Variants of an antibody Fv against a CENP-V/GFA domain-containing protein

The starting design is an antibody Fv that sits across several strands and a short helix of its target, a CENP-V/GFA domain-containing protein. The heavy chain does most of the packing, with the light chain adding charged contacts alongside. All structures and outcomes here are computed rather than measured, with binding predicted from how a model rates the interface.

Target: MTTETYKGSCHCGAVRFEVRTALTPAGRCNCSLCRRKGALMTPMIDVADVKIVSGEESLTLYQFNTRTAKHYFCKHCGIYPFHQTRKAPNLWRANIGCLDGVDPYALEAGVADGASLSVLEDA

Starting design: VH: EVQLVQSGAEVKKPGESLKISCKGSGYVLPFYNMGWVRQMPGKGLEWMGDINLENSETYYSEKFKVQVTISADKSISTAYLQWSSLKASDTAMYYCARSPVGFLGVLWYWGQGTLVTVSS VL: DIVMTQTPLSLSVTPGQPASISCRSSQSLLDSKGRNLLHWYLQKPGQSPQLLIYEASDRYEGVPDRFSGSGSGTDFTLKISRVEAEDVGVYYCMQSLQRPLTFGQGTKVEIK

Backbone model:
Amino acid sequence: MTTETYKGSCHCGAVRFEVRTALTPAGRCNCSLCRRKGALMTPMIDVADVKIVSGEESLTLYQFNTRTAKHYFCKHCGIYPFHQTRKAPNLWRANIGCLDGVDPYALEAGVADGASLSVLEDA
Amino acid sequence: EVQLVQSGAEVKKPGESLKISCKGSGYVLPFYNMGWVRQMPGKGLEWMGDINLENSETYYSEKFKVQVTISADKSISTAYLQWSSLKASDTAMYYCARSPVGFLGVLWYWGQGTLVTVSS
Amino acid sequence: DIVMTQTPLSLSVTPGQPASISCRSSQSLLDSKGRNLLHWYLQKPGQSPQLLIYEASDRYEGVPDRFSGSGSGTDFTLKISRVEAEDVGVYYCMQSLQRPLTFGQGTKVEIK
């Protein structure tokens, strides 16, 4: 799979970031939060491949259930650029809709295989 | 806004203990190291060490390894720099500084500094 | 430890003129991803250091474009195209390739 560096942002531009990642397999999880946000997410990314270039002061944190996974939103425009998974502190996912030059509607989306159970554990 | 606020200036005598603090606010991201930097009067900057506020892992520059203790209280987003027995040569300005995710070691945000004066 | 050497250590500049500061490291600062982990800071009189340039050439948010960084490996340069009164202070290079993090000695920039 091709791993590339993508620049990304929330909608209002307050949060800017870069990720080095593959775009496939792209997916959604079926937990109660993810149903509502509707975001198409990258595969898991090691945090070493994530850069928060600006705007970390514009992020707000949401957690629920076990409060292990960390879900981040722009507090100004409400966009969900990325999260820290429950699986490990260094494993993140980014919202493909936030990445420059990527059309998330051109990608095939699925619910991750055995990761559907892993996503439920991340809740 | 991201802010690092340090405890106030200290005037001490040789042999006394001291613990100074650096409190971070305005951010919610994990995975940051709070570093400490010394600046002796009229001199340059010296990195002393850092601590990961999430897991309390510390790293010390060899020069400072037995001179100071770096610690943190995650619940209040605060890092500490501590001496068990101050020397006159510890007189300096002490800064804390923080890196954002993806820029480990790049000292992005700086505290205002804490002047420590140790007079014999 | 990686030794960082700045030249010159002091620089006196007529307002509006360019300034150039060199930083040399005792070993390459290029990481496995092709990034040069060399950063530039300014400490204005009576203030905390502030980031100007990260990863050799990227300007920090709000830094005027009269500041530019260049170089790779072991040799790096900070340039100020037209020095202004607010640019006075001590400039430091710093490497983040490995702990311990190390600074150059500093370059004091003054207006003539």
């Amino acid at each position: 799979m091709t791993t590339e560096t993508y620049k990304g942002s929330c909608h209002c531009g307050a949060v800017r970031f870069e990720v080095r990642t593959a775009l496939t397999p792209a997916g959604r999880c079926n937990c109660s939060l993810c149903r509502r946000k509707g975001a198409l997410m990258t595969p898991m990314i090691d945090v070493a491949d994530v850069k928060i270039v600006s705007g970390e002061e514009s992020l707000t944190l949401y957690q629920f259930n076990t409060r292990t996974a960390k879900h981040y939103f722009c507090k100004h425009c409400g966009i969900y650029p990325f999260h820290q998974t429950r699986k490990a502190p260094n494993l993140w996912r980014a919202n493909i809709g936030c990445l420059d030059g990527v059309d998330p509607y051109a990608l095939e989306a699925g619910v991750a295989d055995g990761a559907s159970l892993s996503v439920l554990e991340d809740a | 806004e991201v802010q690092l606020v340090q405890s106030g200036a200290e005037v001490k005598k040789p042999g006394e203990s001291l613990k100074i603090s650096c409190k971070g606010s305005g951010y919610v991201l994990p995975f940051y190291n709070m570093g400490w930097v010394r600046q002796m009067p009229g001199k340059g900057l010296e990195w002393m060490g850092d601590i990961n506020l999430e897991n309390s892992e510390t790293y010390y520059s060899e020069k400072f390894k037995v001179q100071v203790t770096i610690s943190a209280d995650k619940s209040i987003s605060t890092a500490y720099l501590q001496w068990s027995s101050l020397k006159a040569s510890d007189t300096a300005m002490y800064y804390c500084a923080r890196s954002p995710v993806g820029f480990l070691g790049v000292l992005w945000y700086w505290g205002q500094g804490t002047l420590v004066t140790v007079s014999s | 430890d990686i030794v960082m050497t700045q030249t010159p250590l002091s620089l006196s500049v007529t307002p509006g003129q360019p300034a150039s500061i060199s930083c040399r490291s005792s070993q390459s600062l290029l990481d496995s991803k092709g990034r040069n982990l060399l950063h530039w800071y300014l400490q204005k009189p009576g203030q905390s250091p502030q980031l100007l340039i990260y990863e050799a050439s990227d300007r920090y948010e709000g830094v005027p474009d009269r500041f530019s960084g260049s170089g790779s490996g072991t040799d790096f340069t900070l340039k100020i195209s037209r020095v202004e009164a607010e640019d006075v202070g001590v400039y430091y290079c710093m490497q983040s390739l490995q702990r311990p993090l190390t600074f150059g000695q500093g370059t004091k920039v003054e207006i003539k």

Heavy and light chain residues carry the prefixes H: and L:, and target residues have none. Numbering runs sequentially along each chain, without an antibody scheme.

In CDR-H1, H:Val28 and H:Leu29 lie against a patch around Leu59 and Tyr72. CDR-H3 follows the strand from Lys51 to Val53, with H:Val101 pairing its backbone with Ile52, while H:Arg98 forms a salt bridge to Glu56 in the helix. The light chain meets Asp49, Lys51 and Arg16. Each variant is made from, and compared with, the best design so far, called the incumbent.

The first mutation is H:V101P, and predicted binding is reduced. Besides its backbone hydrogen bond, the valine rests against Ile52 and Trp92; the proline variant has no reliable pose. Proline lacks an amide hydrogen and restricts the backbone, either of which could disturb the loop's fit in this design.

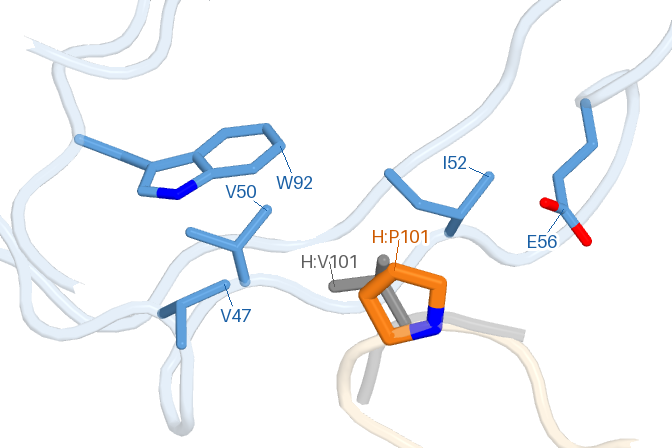
H:V101P near Val50, Ile52 and Trp92, with the old side chain in gray, the new one in orange and target residues in blue. The close-ups each come from a single predicted structure, whose polar contacts are dashed; some don't hold up in repeat predictions, and the text doesn't count them.

With H:F103P, computed binding goes down sharply. The CDR-H3 phenylalanine lies over Lys51 and Val53, and the variant cannot be placed with confidence. Losing that broad nonpolar face probably matters, although the backbone constraint of proline could contribute too.

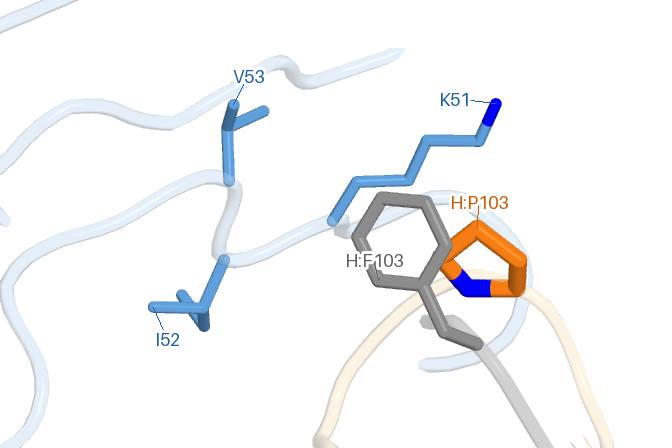
H:F103P laid onto the incumbent's pose, beside Lys51, Ile52 and Val53.

H:V28L is far inferior by the score. Valine fits against Leu59, Thr60, Leu61 and Tyr72, whereas leucine yields no dependable complex. Both are hydrophobic, so the likely issue is shape: this strand surface seems to suit a short, beta-branched side chain.

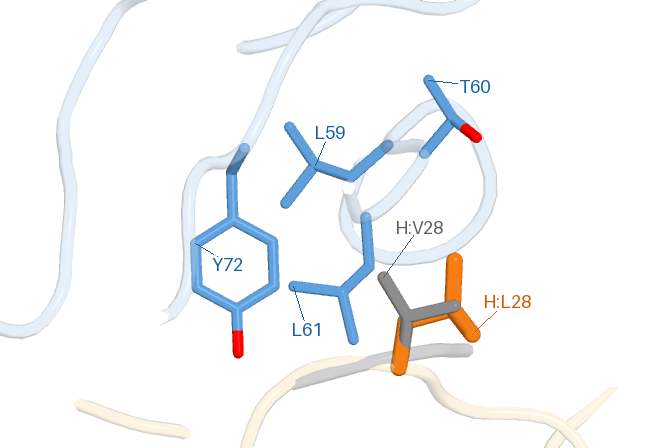
H:V28L with Leu59, Thr60, Leu61 and Tyr72.

In CDR-H3, H:G102K greatly reduces predicted binding. The glycine only grazes Val50 and Lys51, and the variant's pose is uncertain. Light contact need not mean spare room, and a lysine may crowd the strand while bringing positive charge toward Lys51.

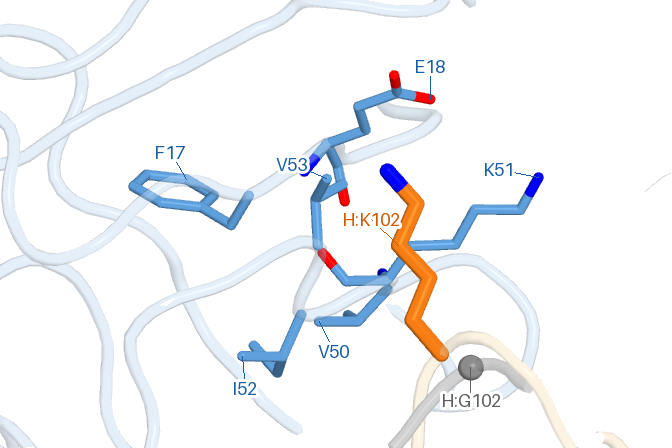
H:G102K superimposed on the incumbent's pose, near Glu18, Val50, Lys51 and Val53.

At the same position, H:G102W also sends computed binding far down. The glycine's glancing contact gives way to a complex with no trustworthy placement. Tryptophan is uncharged, which points toward bulk, or the loss of glycine's backbone freedom, as the shared problem.

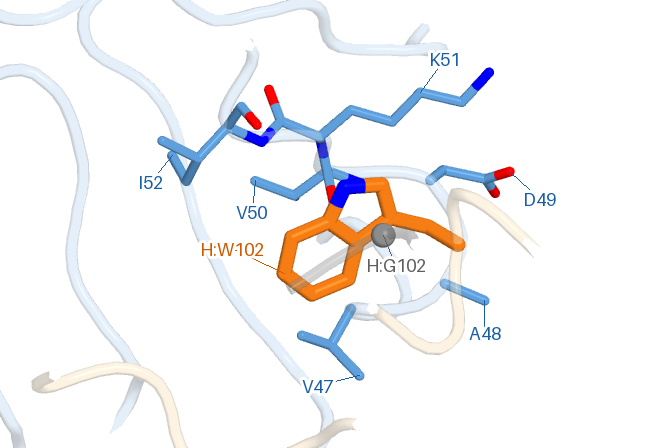
H:G102W beside the target segment from Val47 to Ile52.

L:E55D, in CDR-L2, leaves predicted binding essentially unchanged. Glutamate forms a salt bridge with Lys51, which the shorter aspartate hardly reaches, and H:Val101 picks up packing against Val50. Either the bridge is worth little or the new packing offsets its loss. The incumbent keeps glutamate.

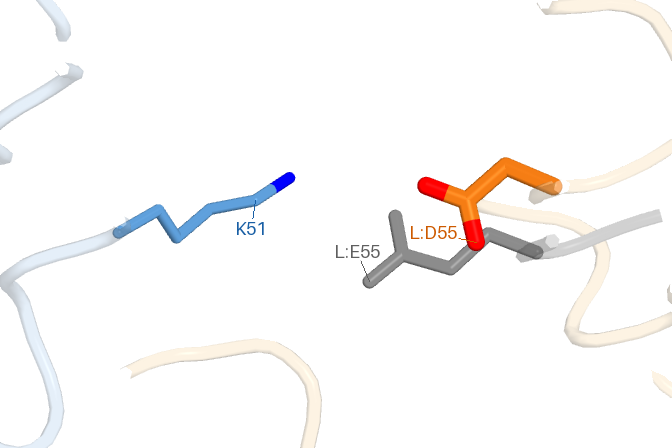
L:E55D and the target's Lys51.

The H:V28Y variant is inferior by the score. Valine's fit against Leu59 through Leu61 and Tyr72 is replaced by an unreliable pose. Again a larger residue seems poorly accommodated, though size alone does not explain why tyrosine costs less than leucine.

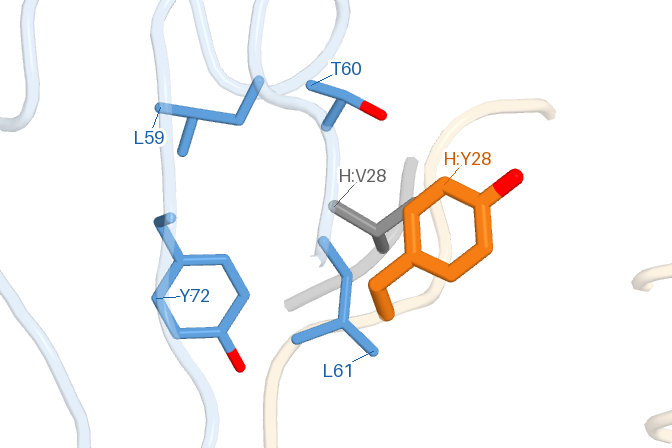
H:V28Y against Leu59, Thr60, Leu61 and Tyr72.

With H:G102D, predicted binding is greatly reduced. Where glycine skims Val50 and Lys51, aspartate leaves no convincing arrangement to inspect. Positive, aromatic and negative replacements all fare badly, suggesting that the loop needs glycine's small size or its unusual backbone angles.

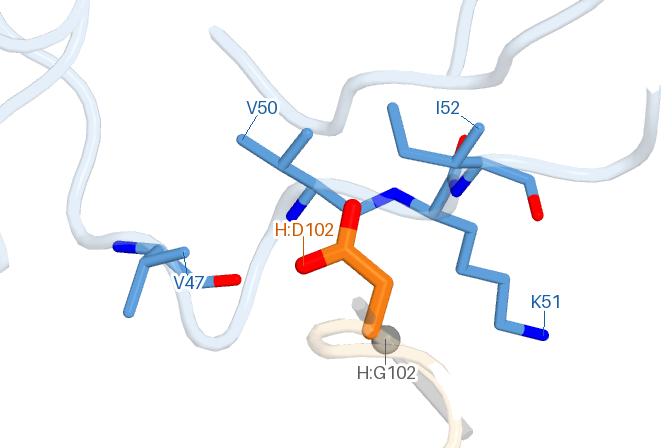
H:G102D laid onto the incumbent's pose, near Val47, Val50, Lys51 and Ile52.

L:K33D reverses a charge in CDR-L1, and computed binding stays about level. Lysine makes a salt bridge to Asp49 and a hydrogen bond to the Ala48 backbone; aspartate holds no lasting contact. Meanwhile H:Tyr32 gains packing against Val47, and H:Val101 against Val50. These gains may compensate, or the polar contacts may add little in competition with water. The mutation is not kept.

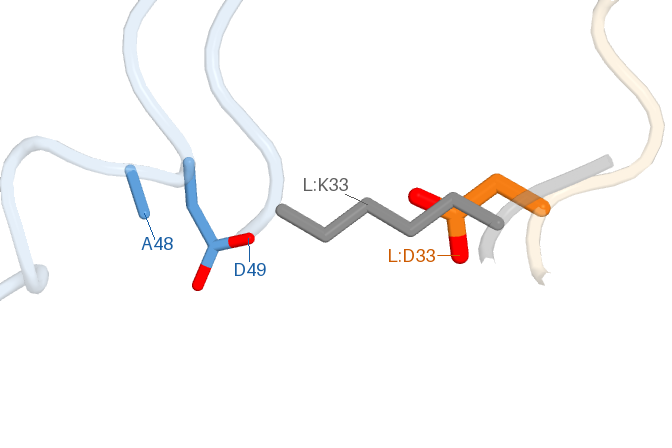
L:K33D beside Ala48 and Asp49.

Also in CDR-L1, L:R35Y improves predicted binding. Arginine lies against Lys51, putting like charges close together. Tyrosine preserves the packing without the charge, so relief of repulsion is the likely benefit. H:Val101 also gains contact with Val50, but that has appeared before without any net improvement. This variant becomes the incumbent.

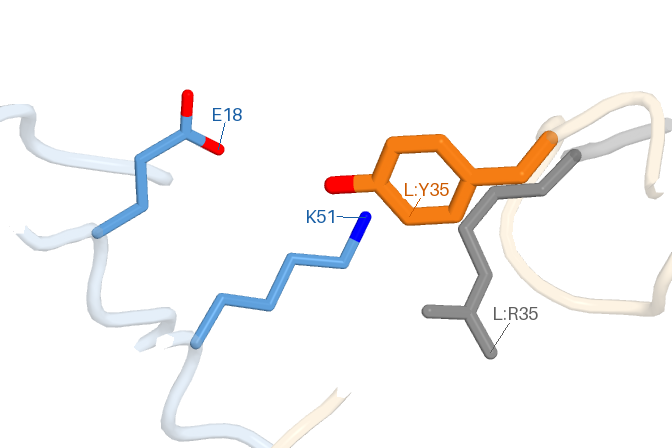
L:R35Y with Glu18 and Lys51.

On that background, H:P30T is superior by the score. Proline rests on Trp92, while threonine instead hydrogen-bonds to Lys70. Nearby, H:Phe31 gains packing against Val47 and Asn90, and H:Glu54 in CDR-H2 forms a salt bridge to Lys70. The hydroxyl and a less constrained backbone plausibly let both loops settle around this lysine. The mutation is carried forward with L:R35Y.

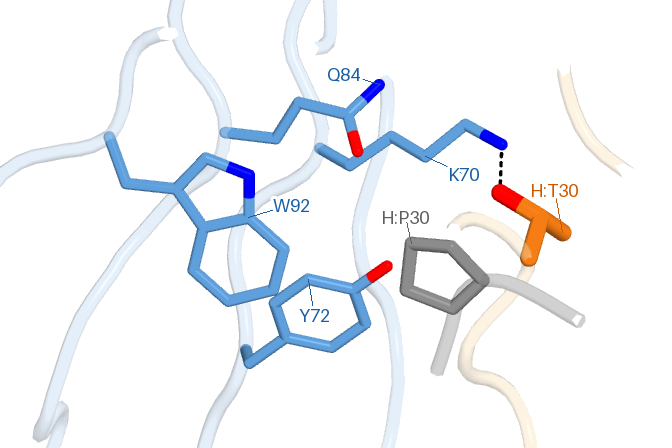
H:P30T among Lys70, Tyr72, Gln84 and Trp92.

H:R98N, at the base of CDR-H3, takes computed binding steeply down. Arginine pairs with Glu56, and the asparagine variant has no well-defined pose. Asparagine offers neither the charge nor the reach, so this salt bridge looks like an anchor, though the arginine may also support the loop's shape.

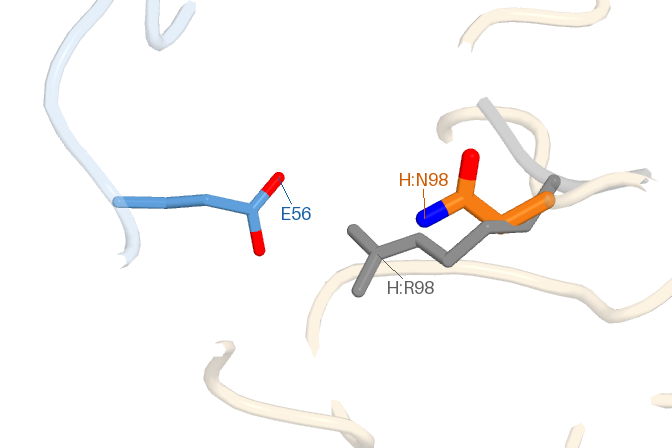
H:R98N superimposed on the incumbent's pose, opposite Glu56.

With H:T30K, predicted binding is reduced. Threonine's hydrogen bond to Lys70 disappears, and the new lysine finds no stable partner on the target. A long, positive side chain is presumably a poor neighbor for Lys70, whose amino group needs an acceptor. Threonine stays.

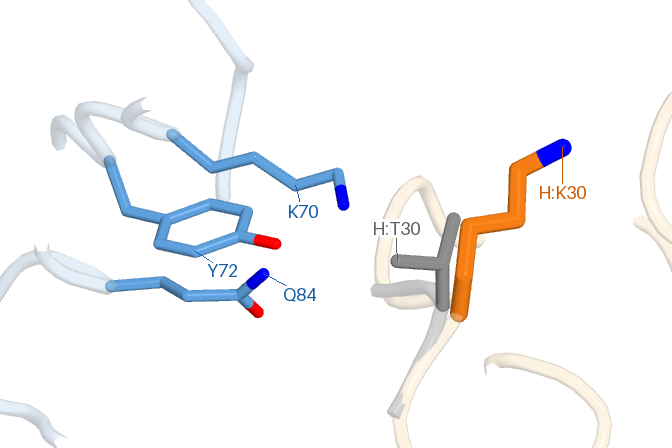
H:T30K near Lys70, Tyr72 and Gln84.

H:E54Q proves inferior by the score. Glutamine keeps the glutamate's packing against Pro89 but loses the salt bridge to Lys70, and the hydrogen bond from H:Thr30 to that lysine goes too. Since the side chain's shape hardly changes, the charge appears to be what holds this small network together.

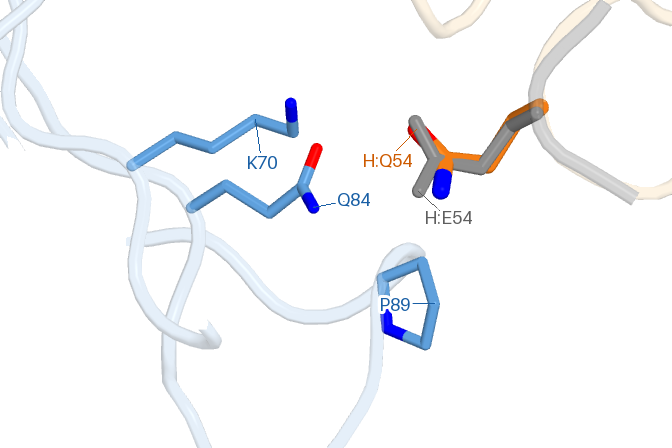
H:E54Q with Lys70, Gln84 and Pro89.

H:V101P is now tried with L:R35Y and H:P30T in place, and computed binding goes up. Valine packs against Val50, Ile52 and Trp92 and makes the backbone hydrogen bond to Ile52. Proline gives up that bond and only brushes those residues, along with Val47 and Lys51. Elsewhere, H:Glu54 gains a hydrogen bond to Gln84, and L:Lys33 comes to lie against Arg20.

The local contacts do not explain the gain. Perhaps a stiffer CDR-H3 suits the way the altered Fv sits. The same mutation was unfavorable in the starting design, so its effect depends on the background, though no variant shows which earlier mutation makes the difference. Proline joins the incumbent.

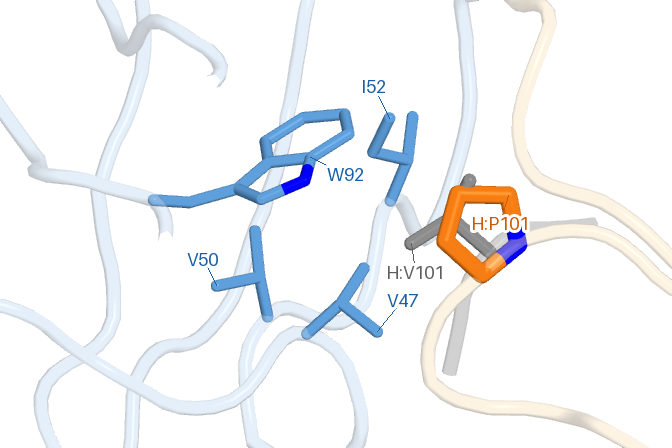
H:V101P beside Val47, Val50, Ile52 and Trp92.

Replacing that proline, H:P101I reduces predicted binding. Isoleucine restores the backbone bond to Ile52 and packs more fully against Val47, Val50, Ile52 and Trp92, while L:Lys33 regains its bond to the Ala48 backbone. However, H:Leu29 loses Trp92, H:Glu54 loses Gln84 and L:Lys33 loses Arg20. A closer fit at this position seems to come at the expense of the wider interface, and proline is retained.

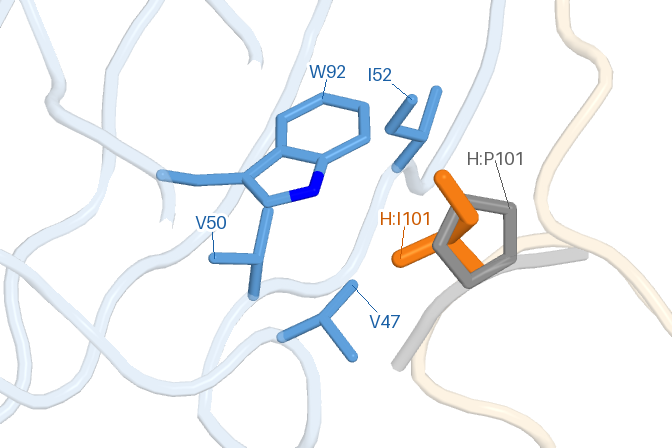
H:P101I among Val47, Val50, Ile52 and Trp92.

H:G102W, made this time next to H:Pro101, is far inferior by the score. Glycine lightly touches Val47, Ala48, Val50 and Lys51. Tryptophan presses against Ala48, Val50, Lys51 and Ile52, and H:Pro101 gains packing with Val47. But H:Leu29 comes away from Ile52 and Leu59, and H:Phe103 from Val53. The indole probably acts as a wedge, making its own contacts while displacing more useful ones.

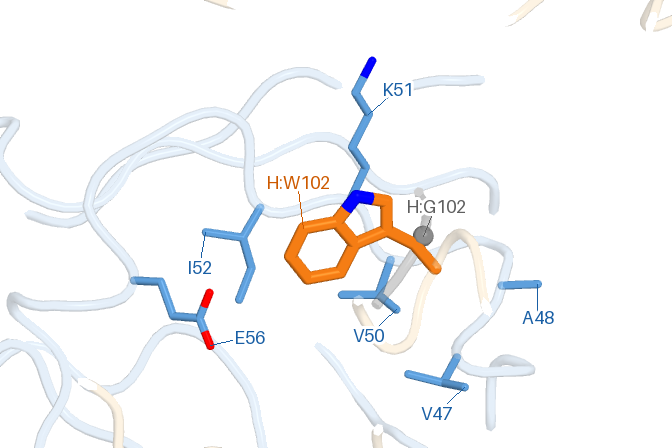
H:G102W near Val47, Ala48, Val50, Lys51 and Ile52.

The best design of the series carries L:R35Y, H:P30T and H:V101P. Its predicted binding is greatly improved over the start, and its interface is modelled with confidence.

Final design: VH: EVQLVQSGAEVKKPGESLKISCKGSGYVLTFYNMGWVRQMPGKGLEWMGDINLENSETYYSEKFKVQVTISADKSISTAYLQWSSLKASDTAMYYCARSPPGFLGVLWYWGQGTLVTVSS VL: DIVMTQTPLSLSVTPGQPASISCRSSQSLLDSKGYNLLHWYLQKPGQSPQLLIYEASDRYEGVPDRFSGSGSGTDFTLKISRVEAEDVGVYYCMQSLQRPLTFGQGTKVEIK

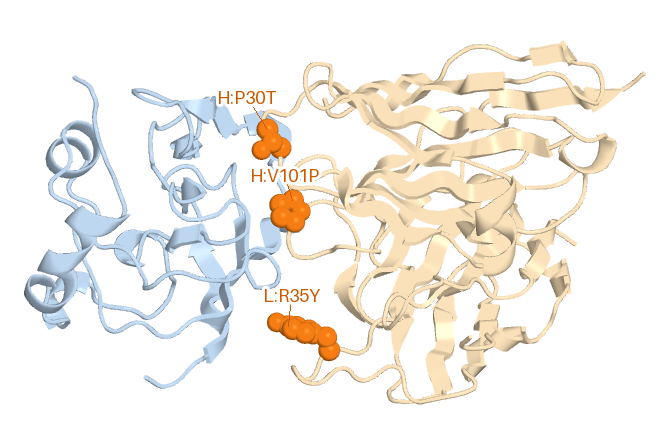
The whole final complex, with the target in pale blue, the binder in pale orange and the side chains changed by L:R35Y, H:P30T and H:V101P as orange spheres.

Against this target, the predictions favor closely fitted nonpolar packing on the strands, supported by well-placed charges. In CDR-H1 that means compact H:Val28 on the Leu59 and Tyr72 patch. H:Leu29 and H:Phe31 extend the packing, although neither is varied here. In CDR-H3 they favor glycine at H:102 and a phenylalanine at H:103 over Lys51 and Val53. Proline is preferred at H:101, but only in the background containing L:Tyr35 and H:Thr30.

Among the target's charged residues, Glu56 is best served by the long, positive H:Arg98, and Lys70 by a small hydroxyl side chain at H:30 together with a carboxylate at H:54. Lys51 favors a neutral aromatic neighbor at L:35, while the salt bridges from L:Lys33 and L:Glu55 can each be lost at little predicted cost. The things to avoid are positive charge beside Lys51 or Lys70, neutral replacements at H:54 or H:98, larger residues at H:28, proline at H:103 and side chains at H:102, even one that makes new contacts of its own.